Mutating an antibody Fv against a Rhizobium globin

The antibody covered a largely helical surface of a globin from Rhizobium, where phenylalanines, leucines and small alanines lay alongside acidic side chains. Every structure and binding outcome described here came from computational prediction, and none was measured in an experiment.

Target sequence: MTPAQVERVQDSYSFIFAVGTPFILSFYDKLFEIDPTLRPLFRTDLAAQSEKLLMALTYVVKNLHDANRFLPIAEVIAKRHLTYGVKREDYFKVGQALIQSLDETLDRHFTPETHQAWLAAYTLLAGIMCDAAYGANDHDNQPAP

Starting antibody: VH: QVQLQESGPGLVKPSETLSLTCTVSGFDISKSIIHWVRQAPGKGLEWLGVIVANGIDKYNTPFTSRLTISVDTSKNQFSLKLSSVTAADTAVYYCAREILAILDHWGQGTLVTVSS VL: EIVLTQSPDFQSVTPKEKVTITCRASQSIYDALHWYQQKPDQSPKLLIKHASTLMSGIPSRFSGSGSGTDFTLTINSLEAEDAATYYCQQYAKHPITFGQGTKLEIK

This is the structural model for those sequences.
């Protein structure tokens, strides 16, 4: 990610944080529209769980400039989601839901440049999380640590 | 020691502008989110709007033309202005802090009466 | 906007009885509902967050349940100090809305 992309994500995230739970619930609504079979994998207390997700997202966004700071948290999150049954292909659906929820929430502030910045951030995060949970792409037969 | 305290004129004439302040302490205002809620005498609670410390705000639809919410972080103050008031705007006005969609601390409220 | 309808509007109750207050949302709000208590001349006090999580310092006789559209606040053994008006509030979608309130009085 470029420094300009990091700044665009961080600036737009200040509004996402202020919206809070409505943004998180919009994300889950989009995710379940994309794949209804994911709904049973998630708890019914989604609003209560939104606090934890929002804090984790805040930590990642604040540290986008320094991968060494957010990598340990991203790896912990990835291994936890593996125990919930999240699969490699589900990360694509998560990314699609995230972008749709950002578009809905940011509305006129979701410019093409801000969209590309968030896509770059998610691609970086999802790559790290997939590697931690399932191992390198060319070595899927190796167990993750 | 989170504290919020509303202050304002108490009495406002019809057609004038109601102005209130919410003075806050015990938390970092630069990262804060403040809601305004009012309650007409003997009635329920009505959400007016929300503001983030960076000035981004959102108003309940009936108030979008009359309501302005603002923040002055150097004074630890949030402000509300409601223009063109009528007797229907007579209420106790509250400010409340949000943490992750929870209004966890409320001010004591200030009564504003709209009367000639 | 999401309309919250409480029932009953008013109830006169005897101490130590179980009291049940309902809140119905016009559309699904998952568990994005809070319960408040308001005594005369006081600001609202948060009792229960996220439909069922009791706030610190609130007596265990209070409980909340429900998800989706139907929610319940229960007071298992009413005390005289529980005479107040109770409000539900949704936070699933802006604008934030409140129920019309349920007033409890002691017989």

Antibody residues are marked VH or VL, and all others belong to the globin. Numbering runs sequentially along each chain and follows no antibody scheme. Each round mutated the current lead, meaning the best design so far, beginning with the starting antibody.

Round 1 put alanine in place of VL Tyr30. Benchmarked against the current lead, the variant ranked lower for predicted binding. This CDR-L1 tyrosine had rested against Leu25, Asp29 and Leu46 and hydrogen-bonded to Asp29. With alanine, the antibody could not be placed reliably, plausibly because a methyl group supplies neither the broad ring nor the hydroxyl. The tyrosine stayed.

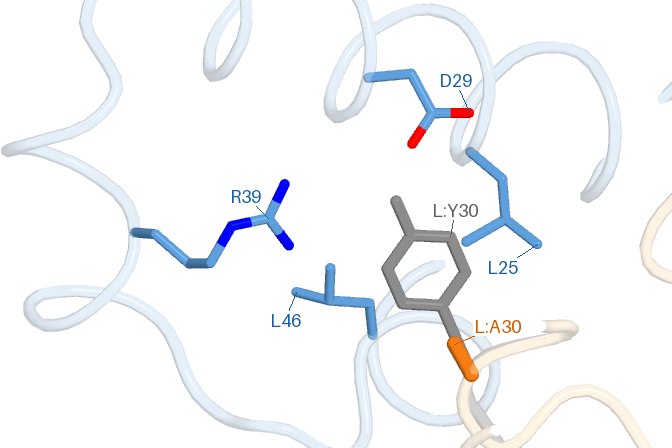
Alanine (orange) in place of VL Tyr30 (gray), overlaid on the earlier design's pose, with globin Leu25, Asp29, Arg39 and Leu46 in blue. Only one of the repeated predictions is pictured each time, with dashes for its possible hydrogen bonds; a bond that most other predictions lack is treated as absent in the text.

Round 2 combined serine in place of VH Lys31, tyrosine in place of VH Ile102 and valine in place of VL His94. For this variant, predicted binding persisted about unchanged. Neither VH position held a steady contact before or after, and valine lay against Pro22 as histidine had. VL Tyr30 lost its packing against Asp29. None of the mutations was kept.

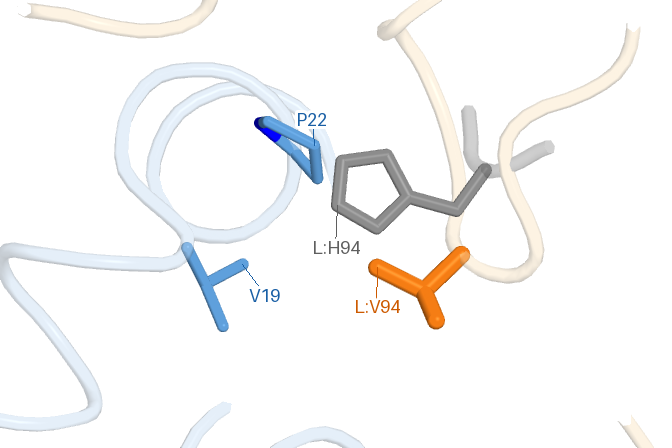
Valine in place of VL His94, with globin Val19 and Pro22.

Round 3 introduced arginine in place of VL Tyr30, threonine in place of VL Tyr91 and tyrosine in place of VL Ala92. Versus the current lead, the variant was predicted to bind more weakly. In CDR-L3, VL Tyr91 had contacted Thr21 and Ala47, while VL Ala92 had only grazed Pro22 and Leu25. The variant had no dependable bound structure and was dropped. Round 1 made the loss of VL Tyr30 a reasonable suspect.

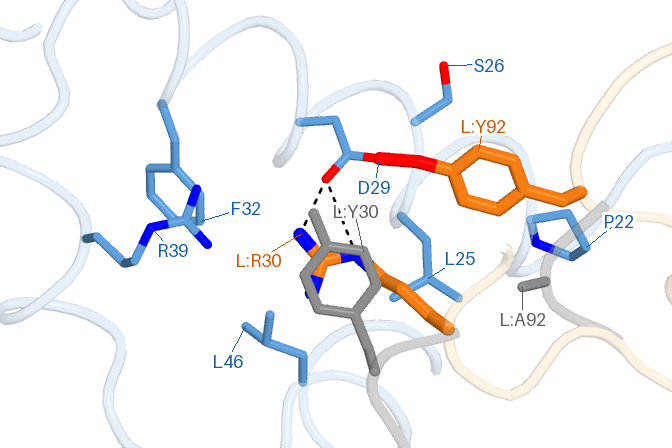
Arginine in place of VL Tyr30 and tyrosine in place of VL Ala92, with globin residues including Pro22, Leu25, Asp29 and Leu46.

Round 4 tried glutamate in place of VH Lys31, histidine in place of VH Leu100 and threonine in place of VL Tyr91. The prediction was that they left binding about the same. In CDR-H3, leucine had packed against Phe17 and Glu51; histidine gave up Phe17 but added a hydrogen bond to Glu51. The threonine only brushed Thr21 and Pro22, the glutamate found no steady partner, and VL His50 picked up Ala47. Gains and losses may have cancelled, and the current lead stood.

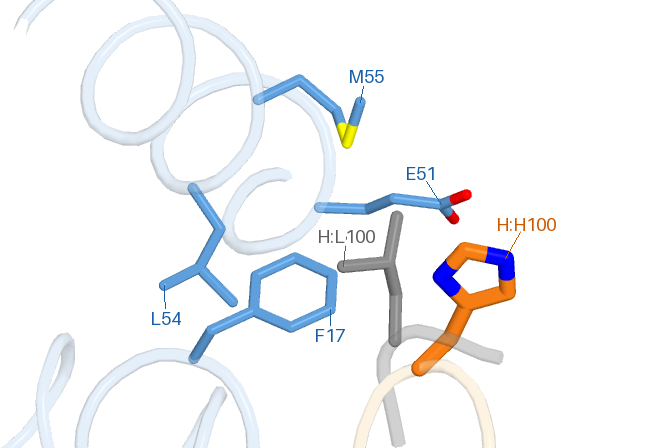
Histidine in place of VH Leu100, with globin Phe17, Glu51, Leu54 and Met55.

Round 5 put serine in place of VH Glu98. The computed outcome was a more stable complex. Both side chains at this CDR-H3 position only skimmed Ala18, though VH Lys58 newly packed against Phe15. The local contacts did not explain the gain. Burying an unpaired charge is costly, so a small neutral residue perhaps suited this nonpolar spot better. The variant became the current lead.

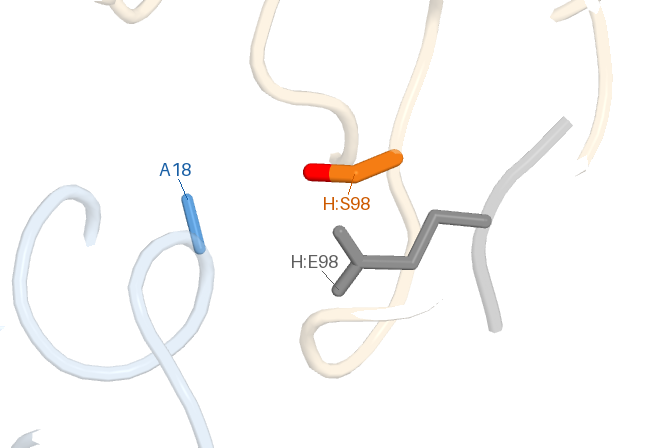
Serine in place of VH Glu98, with globin Ala18.

Round 6 paired methionine in place of VH Asp57 with tyrosine in place of VL His50. Set against the current lead, the variant ranked lower for predicted binding. The CDR-H2 aspartate had formed a salt bridge with Arg108 and hydrogen bonds with His109, whereas methionine hardly reached either. In CDR-L2, tyrosine exchanged histidine's hydrogen bond to Glu51 for one to Thr21 and packed against Thr21, Ala47, Ala48 and Glu51. The added packing apparently did not repay the lost polar bonds, and both mutations were discarded.

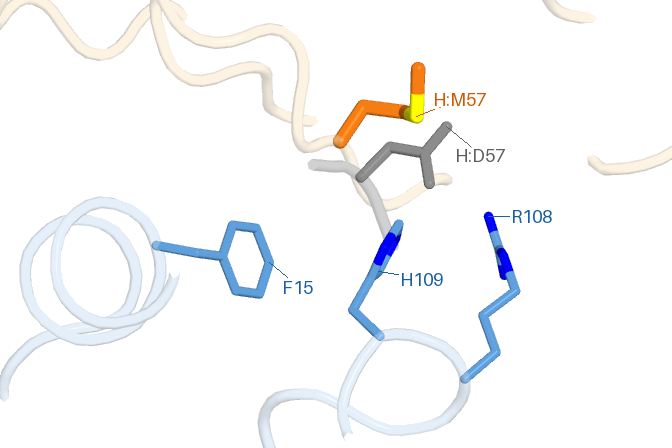
Methionine in place of VH Asp57, with globin Phe15, Arg108 and His109.

Round 7 tested methionine in place of VH Asp57 alone. For this variant, predicted binding deteriorated. No trustworthy pose emerged, but the mutation was evidently unfavorable without any change at VL His50. Methionine likely surrendered the bonds to Arg108 and His109 while offering little in return. The aspartate remained.

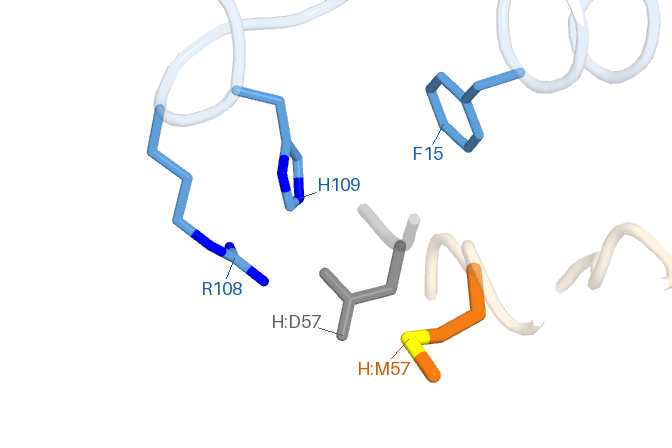
Methionine as a single mutation in place of VH Asp57, with globin Phe15, Arg108 and His109.

Round 8 brought alanine in place of VL Tyr91 and lysine in place of VL Ala92. Compared with the current lead, the variant was predicted to bind more tightly. Alanine gave up the tyrosine's packing against Thr21, but lysine stretched along Leu25 to form a salt bridge with Asp29. A hydrocarbon stem with a charged tip suits a leucine beside an acid. Elsewhere, VL Lys49 gained a salt bridge with Glu51 and VH Asp57 lost hydrogen bonding to His109. The pair was carried forward, with the credit undivided.

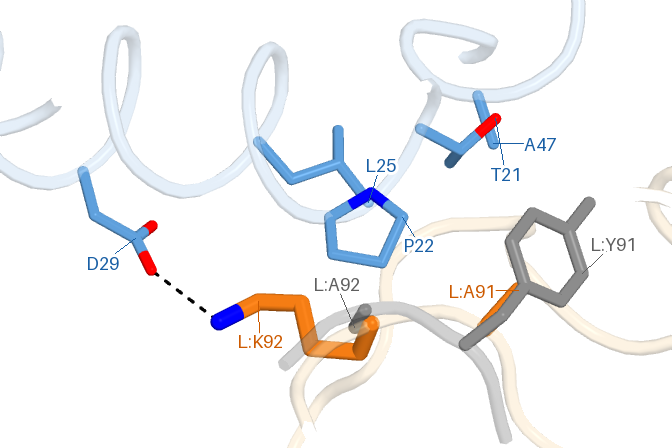
Lysine in place of VL Ala92 and alanine in place of VL Tyr91, with globin Thr21, Pro22, Leu25, Asp29 and Ala47.

Round 9 used threonine in place of VH Ile56 and tryptophan in place of VH Asp57. The expectation from the model was roughly unchanged binding. Threonine kept isoleucine's contact with Phe15 but not with His109, and tryptophan lost the salt bridge, merely grazing Phe15 and Arg108. The aspartate was therefore replaceable in this setting, although the contacts did not show why. The current lead was retained.

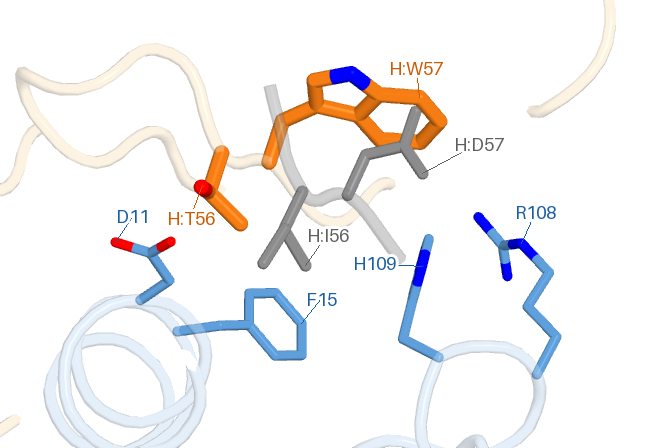
Threonine in place of VH Ile56 and tryptophan in place of VH Asp57, with globin Asp11, Phe15, Arg108 and His109.

Round 10 put glycine in place of VH Ile33 and methionine in place of VH Leu100. The modelled outcome was a far more stable complex. Methionine kept leucine's contacts with Phe17 and Glu51 and extended to Leu54 and Met55, as its longer, flexible side chain allows. Glycine, in CDR-H1, gave up packing against Phe17 and Ala18, yet hydrogen bonds appeared from VH Asp57 to His109, VH Lys58 to the Glu104 backbone and VH Ser98 to the Ala18 backbone. Removing bulk may have let the neighboring loops settle closer, though neither mutation was tested alone. Both entered the current lead.

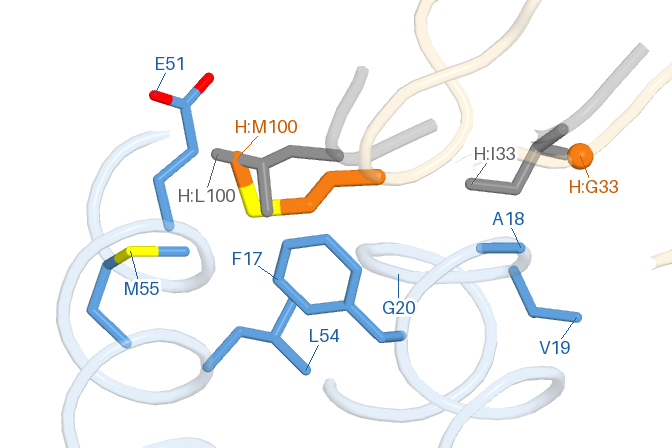
Methionine in place of VH Leu100 and glycine in place of VH Ile33, with globin residues including Phe17, Ala18, Glu51, Leu54 and Met55.

Round 11 tried histidine in place of VH Asn54 and isoleucine in place of VL Ala32. Benchmarked against the current lead, the variant ranked lower for computed binding. The CDR-H2 asparagine had hydrogen-bonded to Ser14 and the Asp11 backbone, while histidine simply leaned on Ser14. Isoleucine packed against Leu25, which alanine had scarcely reached, but VH Met100 lost Phe17 and VH Ser98 lost its bond to Ala18. Either larger residue could have disturbed the fit, and neither was kept.

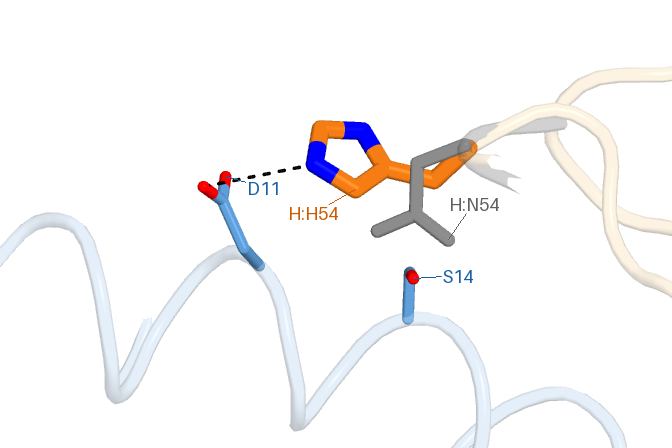
Histidine in place of VH Asn54, with globin Asp11 and Ser14.

Round 12 combined glycine in place of VH Ala101, serine in place of VL Asp31 and tyrosine in place of VL Lys92. For this variant, predicted binding improved. Glycine kept a backbone hydrogen bond with Ala18 but released Val19 and Pro22. The aspartate had bonded to the backbone from Leu46 to Ala48 while lying against Asp45; serine bonded to Asp45 itself, possibly easing repulsion between two acids. Tyrosine stayed on Leu25 and replaced lysine's salt bridge to Asp29 with packing and a hydrogen bond. All three were carried forward, their separate effects unknown.

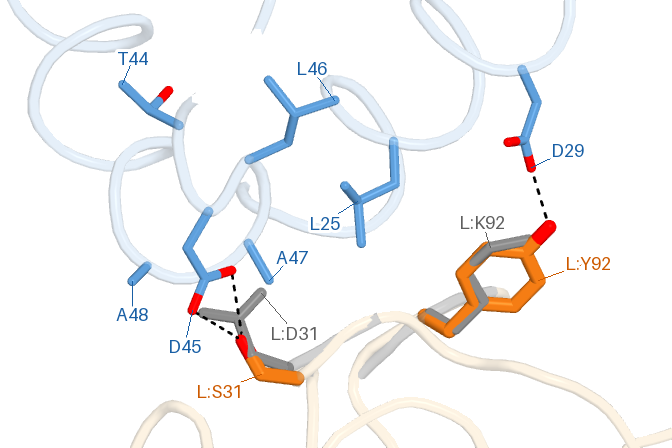
Serine in place of VL Asp31 and tyrosine in place of VL Lys92, with globin residues including Leu25, Asp29, Asp45 and Ala47.

Round 13 introduced tyrosine in place of VH Val52, leucine in place of VH Asp57 and valine in place of VL Tyr30. Versus the current lead, the variant was predicted to bind far more weakly. The original residues had held Phe15, the Arg108 and His109 loop, and the Leu25 and Asp29 patch, respectively. Disturbing these together was probably too much, but without a credible pose the blame could not be assigned. The variant was set aside.

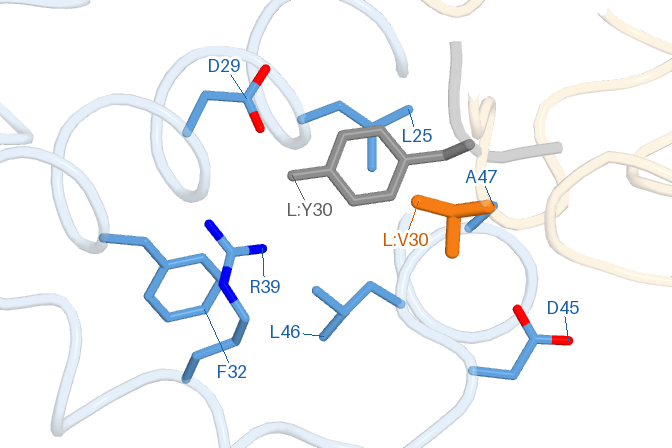
Valine in place of VL Tyr30, with globin residues including Leu25, Asp29 and Leu46.

Round 14 put leucine in place of VH Gly55. The prediction was that it weakened binding. Glycine had made no steady contact, and leucine packed against Phe15 and His109. However, VH Asn54 lost its hydrogen bonds to Asp11 and Ser14, and VH Val50 lost Phe15. Glycine permits backbone angles that leucine resists, so the mutation may have reshaped CDR-H2. The glycine stayed.

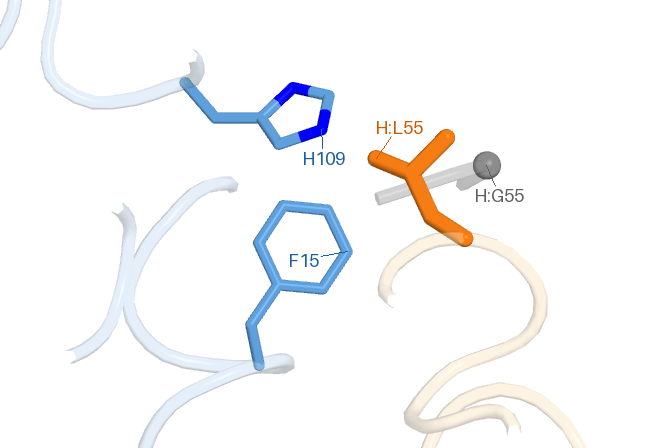
Leucine in place of VH Gly55, with globin Phe15 and His109.

The best design overall came from round 12. It carried VH Gly33, Ser98, Met100 and Gly101 with VL Ser31, Ala91 and Tyr92. It ranked far above the start for predicted binding, and its interface was modelled with confidence.

Final antibody: VH: QVQLQESGPGLVKPSETLSLTCTVSGFDISKSGIHWVRQAPGKGLEWLGVIVANGIDKYNTPFTSRLTISVDTSKNQFSLKLSSVTAADTAVYYCARSIMGILDHWGQGTLVTVSS VL: EIVLTQSPDFQSVTPKEKVTITCRASQSIYSALHWYQQKPDQSPKLLIKHASTLMSGIPSRFSGSGSGTDFTLTINSLEAEDAATYYCQQAYKHPITFGQGTKLEIK

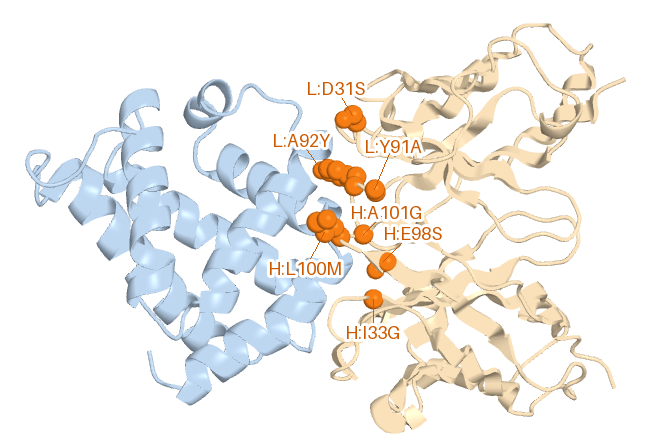
The whole final complex, with the globin pale blue, the antibody pale orange and side chains that differ from the start as orange spheres.

On VH, the predictions favored a long, flexible hydrophobic residue at position 100, reaching Phe17, Leu54 and Met55, together with glycine at 33. They also favored small, uncharged residues at VH 98 and 101, beside Ala18. In CDR-H2, they favored nonpolar packing around Phe15, a compact hydrogen-bonding asparagine at VH 54 and glycine at VH 55. Aspartate suited VH 57, opposite Arg108, although tryptophan was tolerated in one combination.

On VL, the predictions favored tyrosines at 30 and 92, whose rings covered Leu25 while they hydrogen-bonded to Asp29, along with a small neutral polar residue at VL 31 facing Asp45. VL 91 did not need a ring. Apart from serine at VH 98, the retained mutations were supported only in groups. The changes to avoid were removing VL Tyr30, putting an aliphatic side chain at VH 57, restoring the acid at VH 98, and adding bulk that gained packing at the expense of nearby hydrogen bonds.